# Design review: a minibinder for a fascin-like domain

The target is a fascin-like domain-containing protein from Eubacteriales.

Target sequence: MTTKNYYKDNRLPQGGIIIAPPFMWPNPGNMPPFQNYPPFKPNKPNKEDKEVKVKIKSVFEDEFVVVDNGYLYATGEKVNKNGIFKLVFTNDNSVKIRLEGKNFIRLDEKSFLVADTNKKGATKFSIYKENNREYSLKAPNGYFVRVREQDKRLVARAEKPGPRTKFKFRVVE

Starting binder: MSEERRKRLEKIVYEFLYEKAKYFKEKGLSDEEIEEKAKELVYMLKIILDIEGLEINFKTVYEMVIYYVKQILERLKQ

Here is the predicted structure of the unmutated complex.
Amino acid sequence: MTTKNYYKDNRLPQGGIIIAPPFMWPNPGNMPPFQNYPPFKPNKPNKEDKEVKVKIKSVFEDEFVVVDNGYLYATGEKVNKNGIFKLVFTNDNSVKIRLEGKNFIRLDEKSFLVADTNKKGATKFSIYKENNREYSLKAPNGYFVRVREQDKRLVARAEKPGPRTKFKFRVVE
Amino acid sequence: MSEERRKRLEKIVYEFLYEKAKYFKEKGLSDEEIEEKAKELVYMLKIILDIEGLEINFKTVYEMVIYYVKQILERLKQ
Repeated sequence: MTTKNYYKDNRLPQGGIIIAPPFMWPNPGNMPPFQNYPPFKPNKPNKEDKEVKVKIKSVFEDEFVVVDNGYLYATGEKVNKNGIFKLVFTNDNSVKIRLEGKNFIRLDEKSFLVADTNKKGATKFSIYKENNREYSLKAPNGYFVRVREQDKRLVARAEKPGPRTKFKFRVVE
Repeated sequence: MSEERRKRLEKIVYEFLYEKAKYFKEKGLSDEEIEEKAKELVYMLKIILDIEGLEINFKTVYEMVIYYVKQILERLKQ
């Protein structure tokens, strides 16, 4: 009777620390059936990539990311059109970011984020969940996007995740 | 879970998988290959759902992916 705590179906018998709460996998019969076959969607037109409209908030600065003269700054106490972005989730497990209704974001030659390009020229970021709805973005140059202390500009220069690389995404509408 | 949240969850998952399956089918992948590709997108879908405020565990997302991809591929044959 001494082995009770490792017999959960979802836990390893060798006793690695498994802190997951007990749960049962929903089988297909337990999931709510999708009721509107056939035409749940898509509505039409052909946006092949999933988009999520968001405001982006720097965790460390507690300020929203806004665009000023093309560059991104974590200085927005409030945001308007210059701080509403779309996360565009590509078919190759990356995300592109655009200022809504305007340009996509790329890295400039010094790795600052700048909203001045089209979808083809946009930087493909990798997105990582840190915890508690906090996310980091890794650029193709191998660095994480961080907020620079001096002027709050977003730049892809952090070798590893840290306080200034964490962002929250707040869905708009 | 409320019915509203459930419908929103299913809509996001289904639409995501439909567009990816359509893309891969246009690239010439077989149904079996598309099912494998969809499994590779579970992490991205989990992140999308988390951002949308629809947190569910990874295993549930994986099972939804398996279920819906098969339904979608059947529909795309028509």

All structures and binding effects here come from computation rather than measurement.

## 1. Y14F, E15Q, L41E

Binder Y14 and E15 rest on target F40, while binder L41 grazes target N91 and N93. Together, these substitutions seem to diminish predicted affinity sharply. F14 keeps its contact and E41 hydrogen-bonds to target N93, but Q15 disengages and binder K20 loses its salt bridge to target D49. No single cause is isolated, and the starting design remains the current lead.

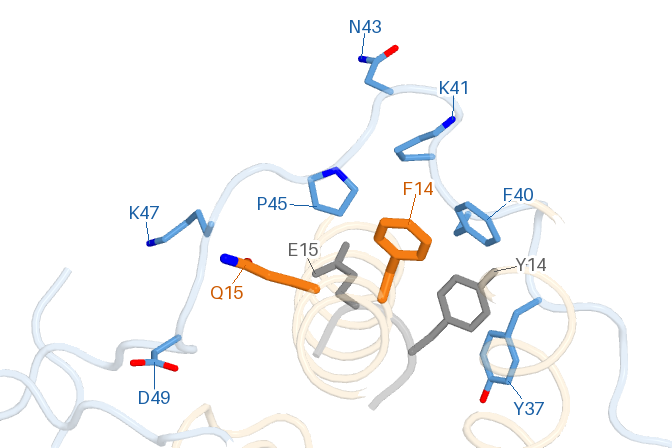
Y14F and E15Q, with old side chains gray, new ones orange, and target residues including F40, K41 and P45 blue. Only one of the repeated predictions is pictured each time, with dashes for its possible hydrogen bonds; only those that persist from model to model count as bonds in the text.

## 2. L41A, M44F

Helix 2 is altered at L41 and at M44, which lies against target F89, N93 and S94. The binder's modelled grip is thereby tightened. F44 keeps those partners and adds target V95 and I127, while A41 only brushes target N93. The aromatic ring probably fills this hydrophobic patch better, though alanine may contribute by making room. Both substitutions enter the current lead.

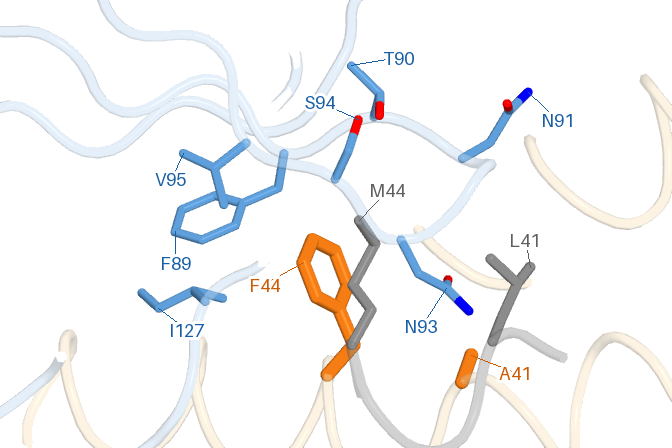
M44F and L41A with target residues including F89, N93, V95 and I127.

## 3. K20N, I48L, Y67E

Binder K20 hydrogen-bonds to the target's N93 and N91 backbone. Binder I48 touches target K50 and F89, and binder Y67 has no stable partner. This mutant's affinity is estimated to be far below the current lead's. L48 keeps the same neighbors and E67 stays free, but N20 meets target N91 without either hydrogen bond, perhaps because asparagine is too short.

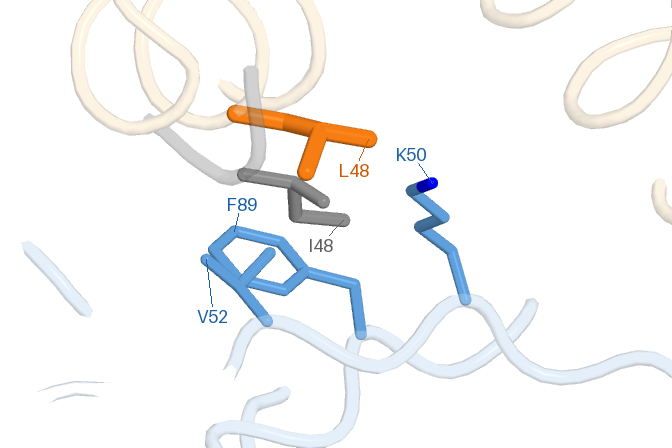
I48L beside target K50, V52 and F89.

## 4. E35R, Q71I

Binder E35 makes no lasting contact, and Q71 skims target P39. Compared with the current lead, the substitutions produce equivalent predicted binding and are not retained. Neither new side chain engages the target, which may explain the indifference.

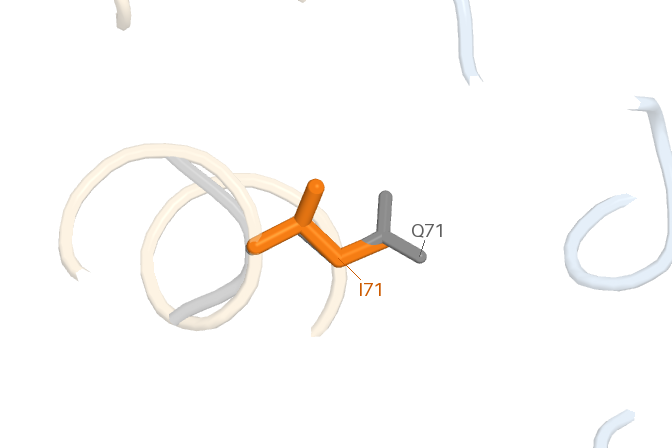
Q71I, with the old binder overlaid on the new pose and no target residue near enough to draw.

## 5. E40G, Y67E

Binder E40 hydrogen-bonds through its backbone to target N93, while binder Y67 is unengaged. After substitution, the binder is expected to hold on about as tightly as the current lead, which stays. G40 now only grazes target N93, and E67 brushes target F34 and Q35. The backbone bond appears dispensable.

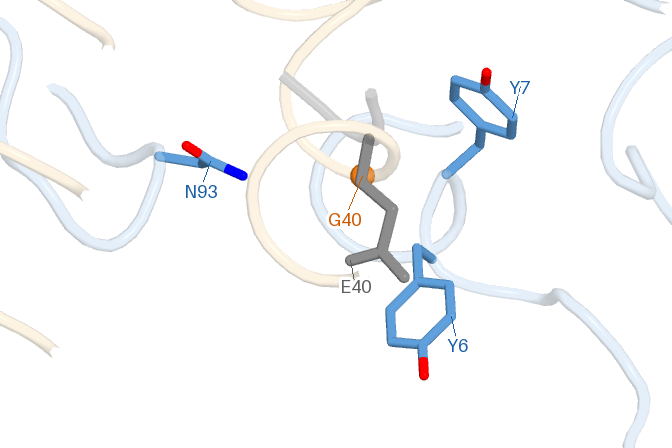
E40G near target Y6, Y7 and N93.

## 6. V42I, Y43N, T60I

Of these binder residues, only Y43 has a steady contact, a hydrogen bond to the backbone of target K129. The substitutions seem to leave predicted affinity intact and are not carried forward. N43 loses the bond, I42 stays free and I60 meets target I19. Either the bond matters little or the new contact offsets its loss.

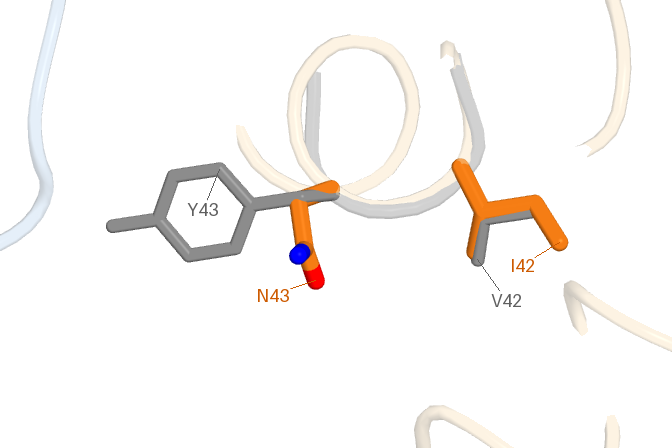
Y43N and V42I, with the old binder overlaid on the new pose and no target residue within drawing range.

## 7. Y14F, Y23T

Helix 1 is altered at Y14, which touches target F40 and P42, and at Y23, which leans on target N91. The computed grip loosens greatly. F14 moves to target F34 and Y37, T23 hydrogen-bonds to target N91, and binder F44 loses target V95. Y14F also featured in mutant 1, which makes it suspect, but neither mutant isolates it.

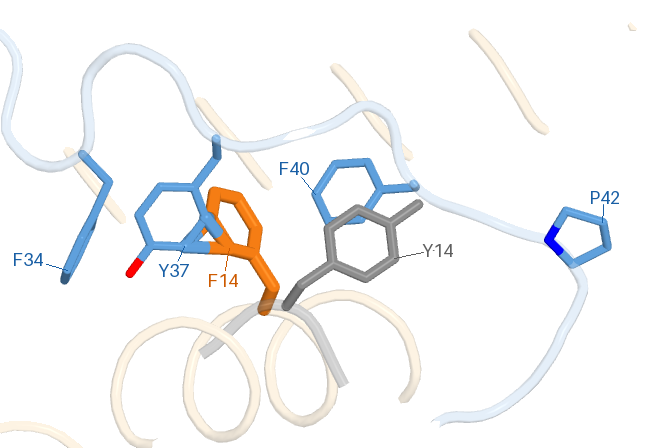
Y14F among target F34, Y37, F40 and P42.

## 8. E19I, I48L, Y67E

Binder E19 contacts target N46, binder I48 sits against target K50 and F89, and binder Y67 remains unengaged. This mutant's affinity is estimated to exceed the current lead's, and all three substitutions are carried forward.

I19 lies against target P45, E48 and D49, L48 keeps its partners, and E67 reaches target F34 and Y37. Binder E15 also replaces binder E52 in a salt bridge with target K50. E19I plausibly helps by covering a proline and removing negative charge near an acidic loop, although its share cannot be separated from the others.

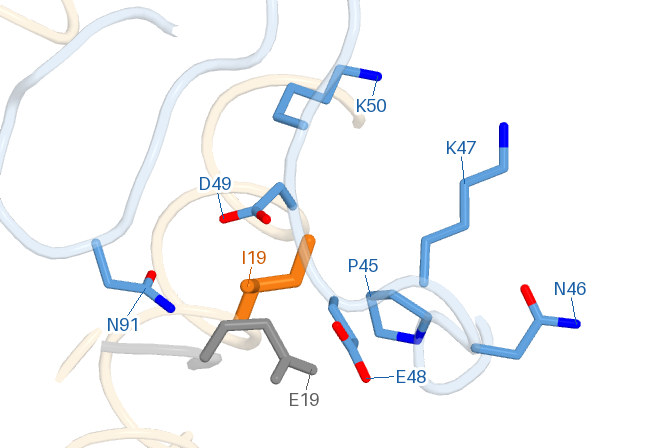
E19I with target residues including P45, N46, E48 and D49.

## 9. E26N, Y68A, R75A

Binder E26 and Y68 lack steady partners. Binder R75 hydrogen-bonds to the target's P42 backbone and lies against its positively charged K44. The substitutions give computed binding equivalent to that of the current lead, which stands. A75 touches target F40 instead, and relief of charge repulsion may balance the lost bond.

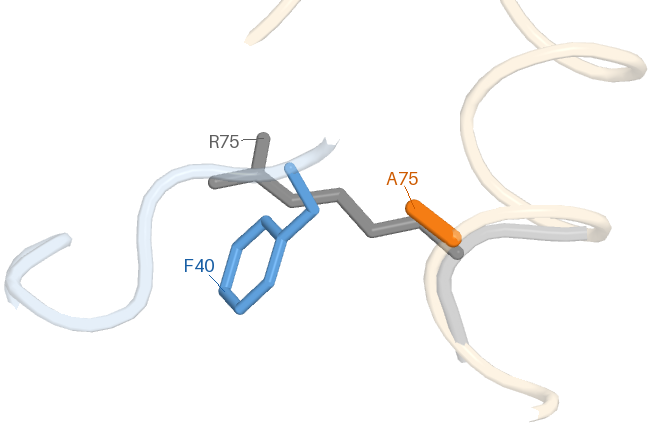
R75A near target F40, with the old binder overlaid on the new pose.

## 10. K20N, E40G

Binder K20 still bonds to target N91 and N93, while binder E40 only skims the latter. After these substitutions, the binder is predicted to hold on far more loosely than the current lead. N20 again forms neither hydrogen bond, and binder E15 loses its bridge to target K50. Since E40G was tolerated in mutant 5, K20N is the likelier cause.

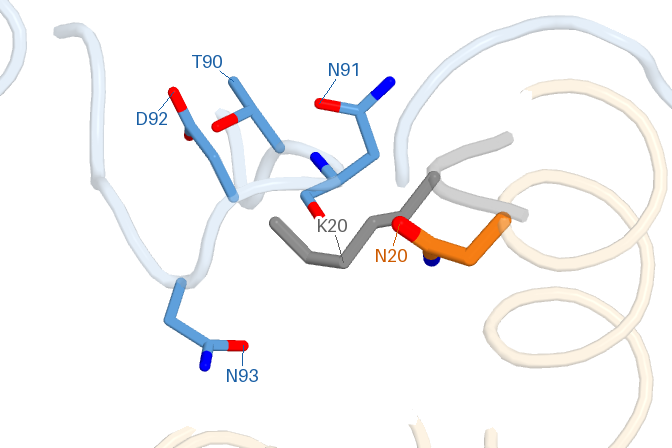
K20N beside target T90, N91, D92 and N93.

## 11. K70E, Q71I

In helix 3, K70 has no stable contact and Q71 brushes target F40. The pair seems to preserve modelled affinity and is not adopted. E70 stays free, while binder I71 and Y68 settle on target Y37, suggesting that extra contact here adds little.

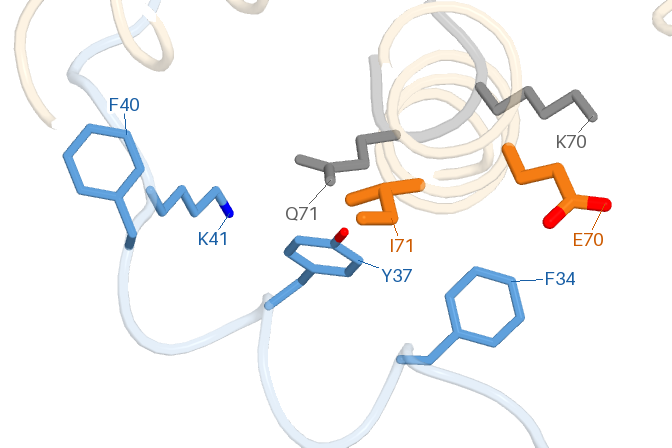
Q71I and K70E with target F34, Y37, F40 and K41.

## 12. L48I, D50I

The binder is altered at L48, which contacts target K50 and F89, and at D50, which forms a salt bridge with target K129. Its predicted grip is much weakened. The modelled complex is too uncertain for contacts to be read. Earlier leads accommodated I48, so suspicion falls on D50I, which replaces the lysine's charge partner with a hydrophobic group.

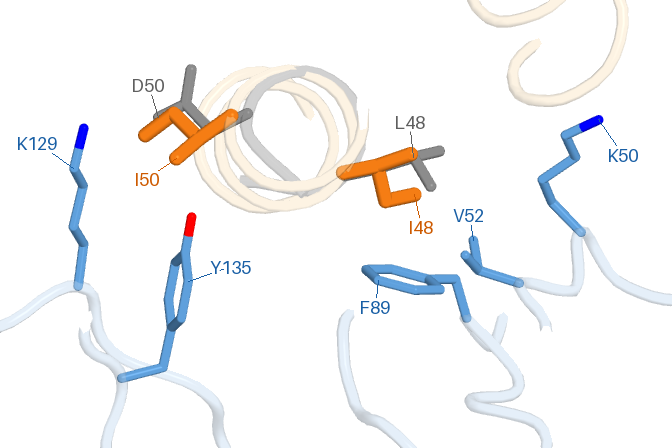
D50I and L48I placed on the earlier design's pose, with target K50, V52, F89, K129 and Y135.

## 13. I12Y, Y14T, E63W

Binder I12 and Y14 rest on target K50 and P42 respectively, and binder E63 grazes target W25 and Y37. The mutant's estimated affinity is far lower than the current lead's. Y12 disengages, T14 only brushes target F40, and W63 finds target M31. Binder Y18 and I19 also lose contacts, so helix 1 probably seats less well, though the responsible substitution is unclear.

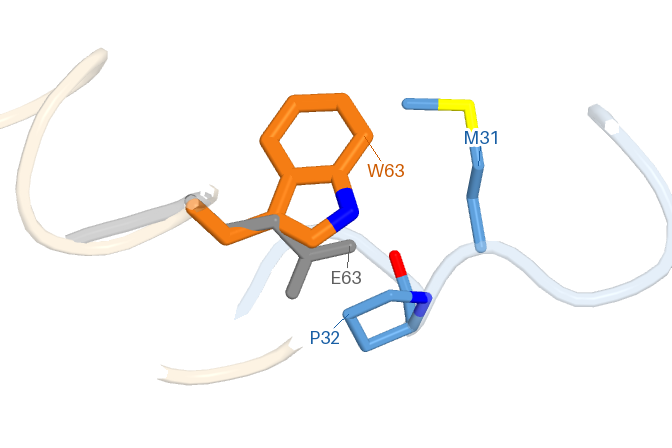
E63W near target M31 and P32, with the old binder overlaid on the new pose.

## 14. Q71I, R75A

Binder Q71 skims target F40, and binder R75 engages target P42 and K44. Replacing both produces predicted binding on a par with the current lead, which is kept. I71 now rests on target F40 and A75 has no steady partner, again suggesting that the arginine is optional.

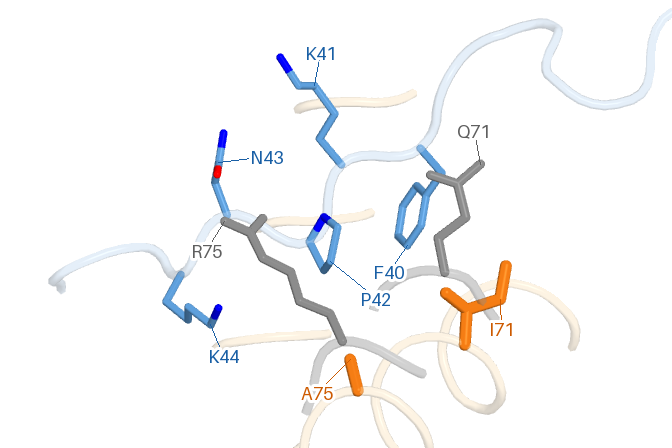
R75A and Q71I with target residues F40 through K44.

## 15. K59E, Q71I

Binder K59 lies against target W25, while binder Q71 lightly touches target F40. After substitution, the binder is modelled to hold on about as tightly as before, so the current lead is unchanged. E59 leaves the tryptophan, and I71 meets target F34. Its changing partners across mutants suggest that this target loop offers no fixed pocket for it.

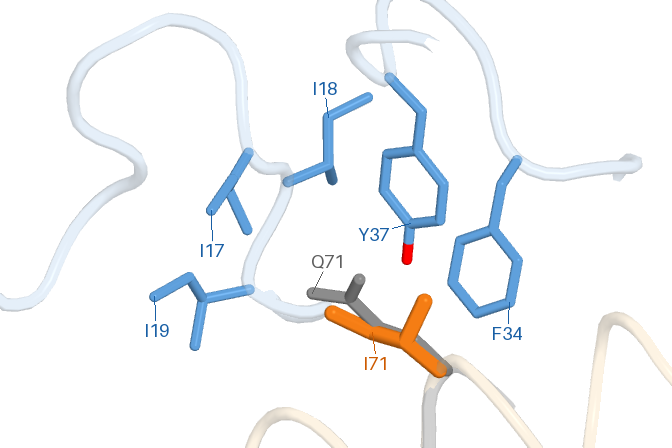
Q71I with target residues including F34 and Y37, the old binder overlaid on the new pose.

## 16. K20N, E40G, Q71I

Binder K20 hydrogen-bonds to target N91 and N93, whereas binder E40 and Q71 make only glancing contacts. The substitutions seem to diminish computed affinity severely, and no reliable bound arrangement emerges. E40G and Q71I are each tolerated elsewhere, which again points to loss of the lysine.

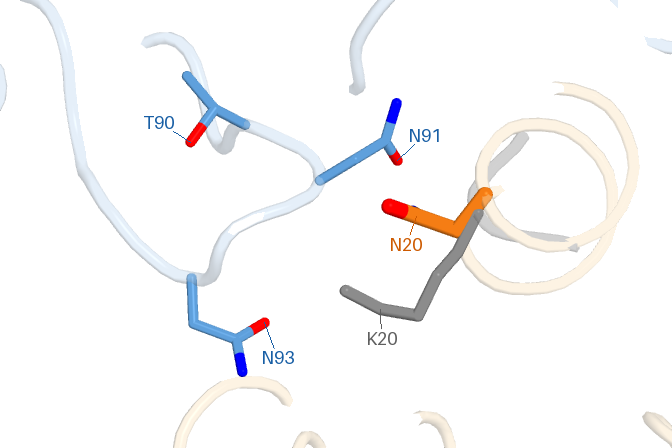
K20N placed on the earlier design's pose, with target T90, N91 and N93.

## 17. Y14Q, E67Q, Y68I

The binder is altered at Y14, which touches target P42, at E67, which touches target F34 and Y37, and at the unengaged Y68. Its predicted grip stays about as it was, and the current lead stands. Q14 brushes target F40 and K41, Q67 lies against target Y37 and bonds to its backbone, and I68 stays free. Tyrosine thus appears unnecessary at binder position 14 in this combination, and the contacts do not explain why earlier mutants there fared so differently.

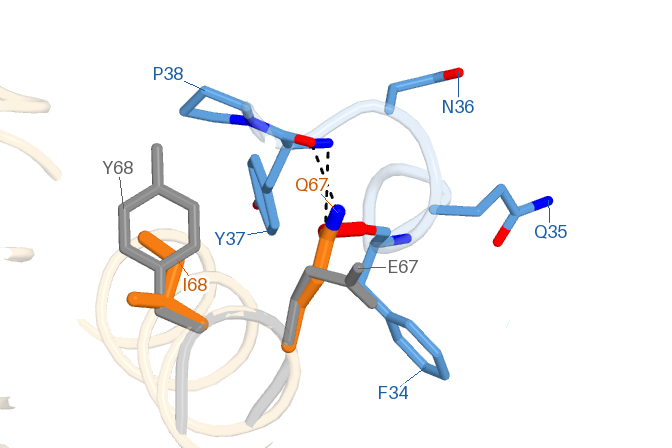
E67Q and Y68I with target F34 through P38, the old binder overlaid on the new pose.

## The resulting design

Mutant 8 is the best overall. It carries E19I, L41A, M44F, I48L and Y67E, and is predicted to bind far better than the starting design, with a confidently modelled interface.

Final binder: MSEERRKRLEKIVYEFLYIKAKYFKEKGLSDEEIEEKAKEAVYFLKILLDIEGLEINFKTVYEMVIEYVKQILERLKQ

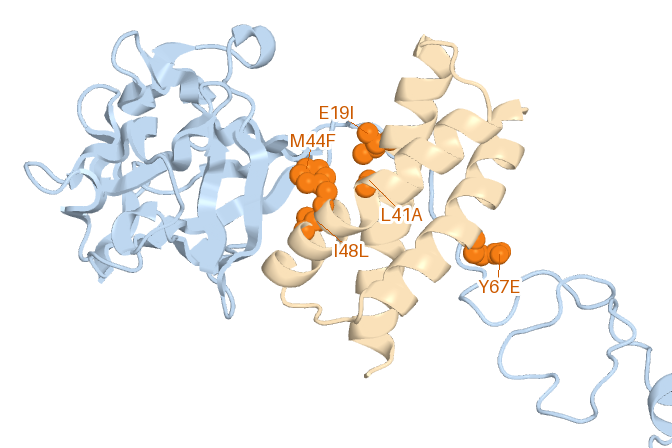
The whole final complex, with the target pale blue, the binder pale orange and side chains that differ from the start as orange spheres.

## What this target wants

The predictions favor a hydrophobic face on helix 2: aromatic F44, accompanied by small A41, and aliphatic I47, L48 and I51. This face covers the target's strand residues F89, V95, I127, Y135 and F169. On helix 1, they favor a long hydrogen-bond donor, K20, for target N91 and N93, and nonpolar I19 beside target P45, E48 and D49. Acidic binder residues E15, D50 and E55 pair with target K50, K129 and R133 respectively, although binder E55 is untested.

The clearest substitution to avoid is K20N, since every mutant carrying it loses much predicted affinity. D50I and Y14F also warrant caution, as do changes at binder positions 12, 15 and 23, though all this evidence comes from combined substitutions. Helix 3 positions 59, 67, 68, 70, 71 and 75 appear permissive, and the predictions show little reward for adding contacts there.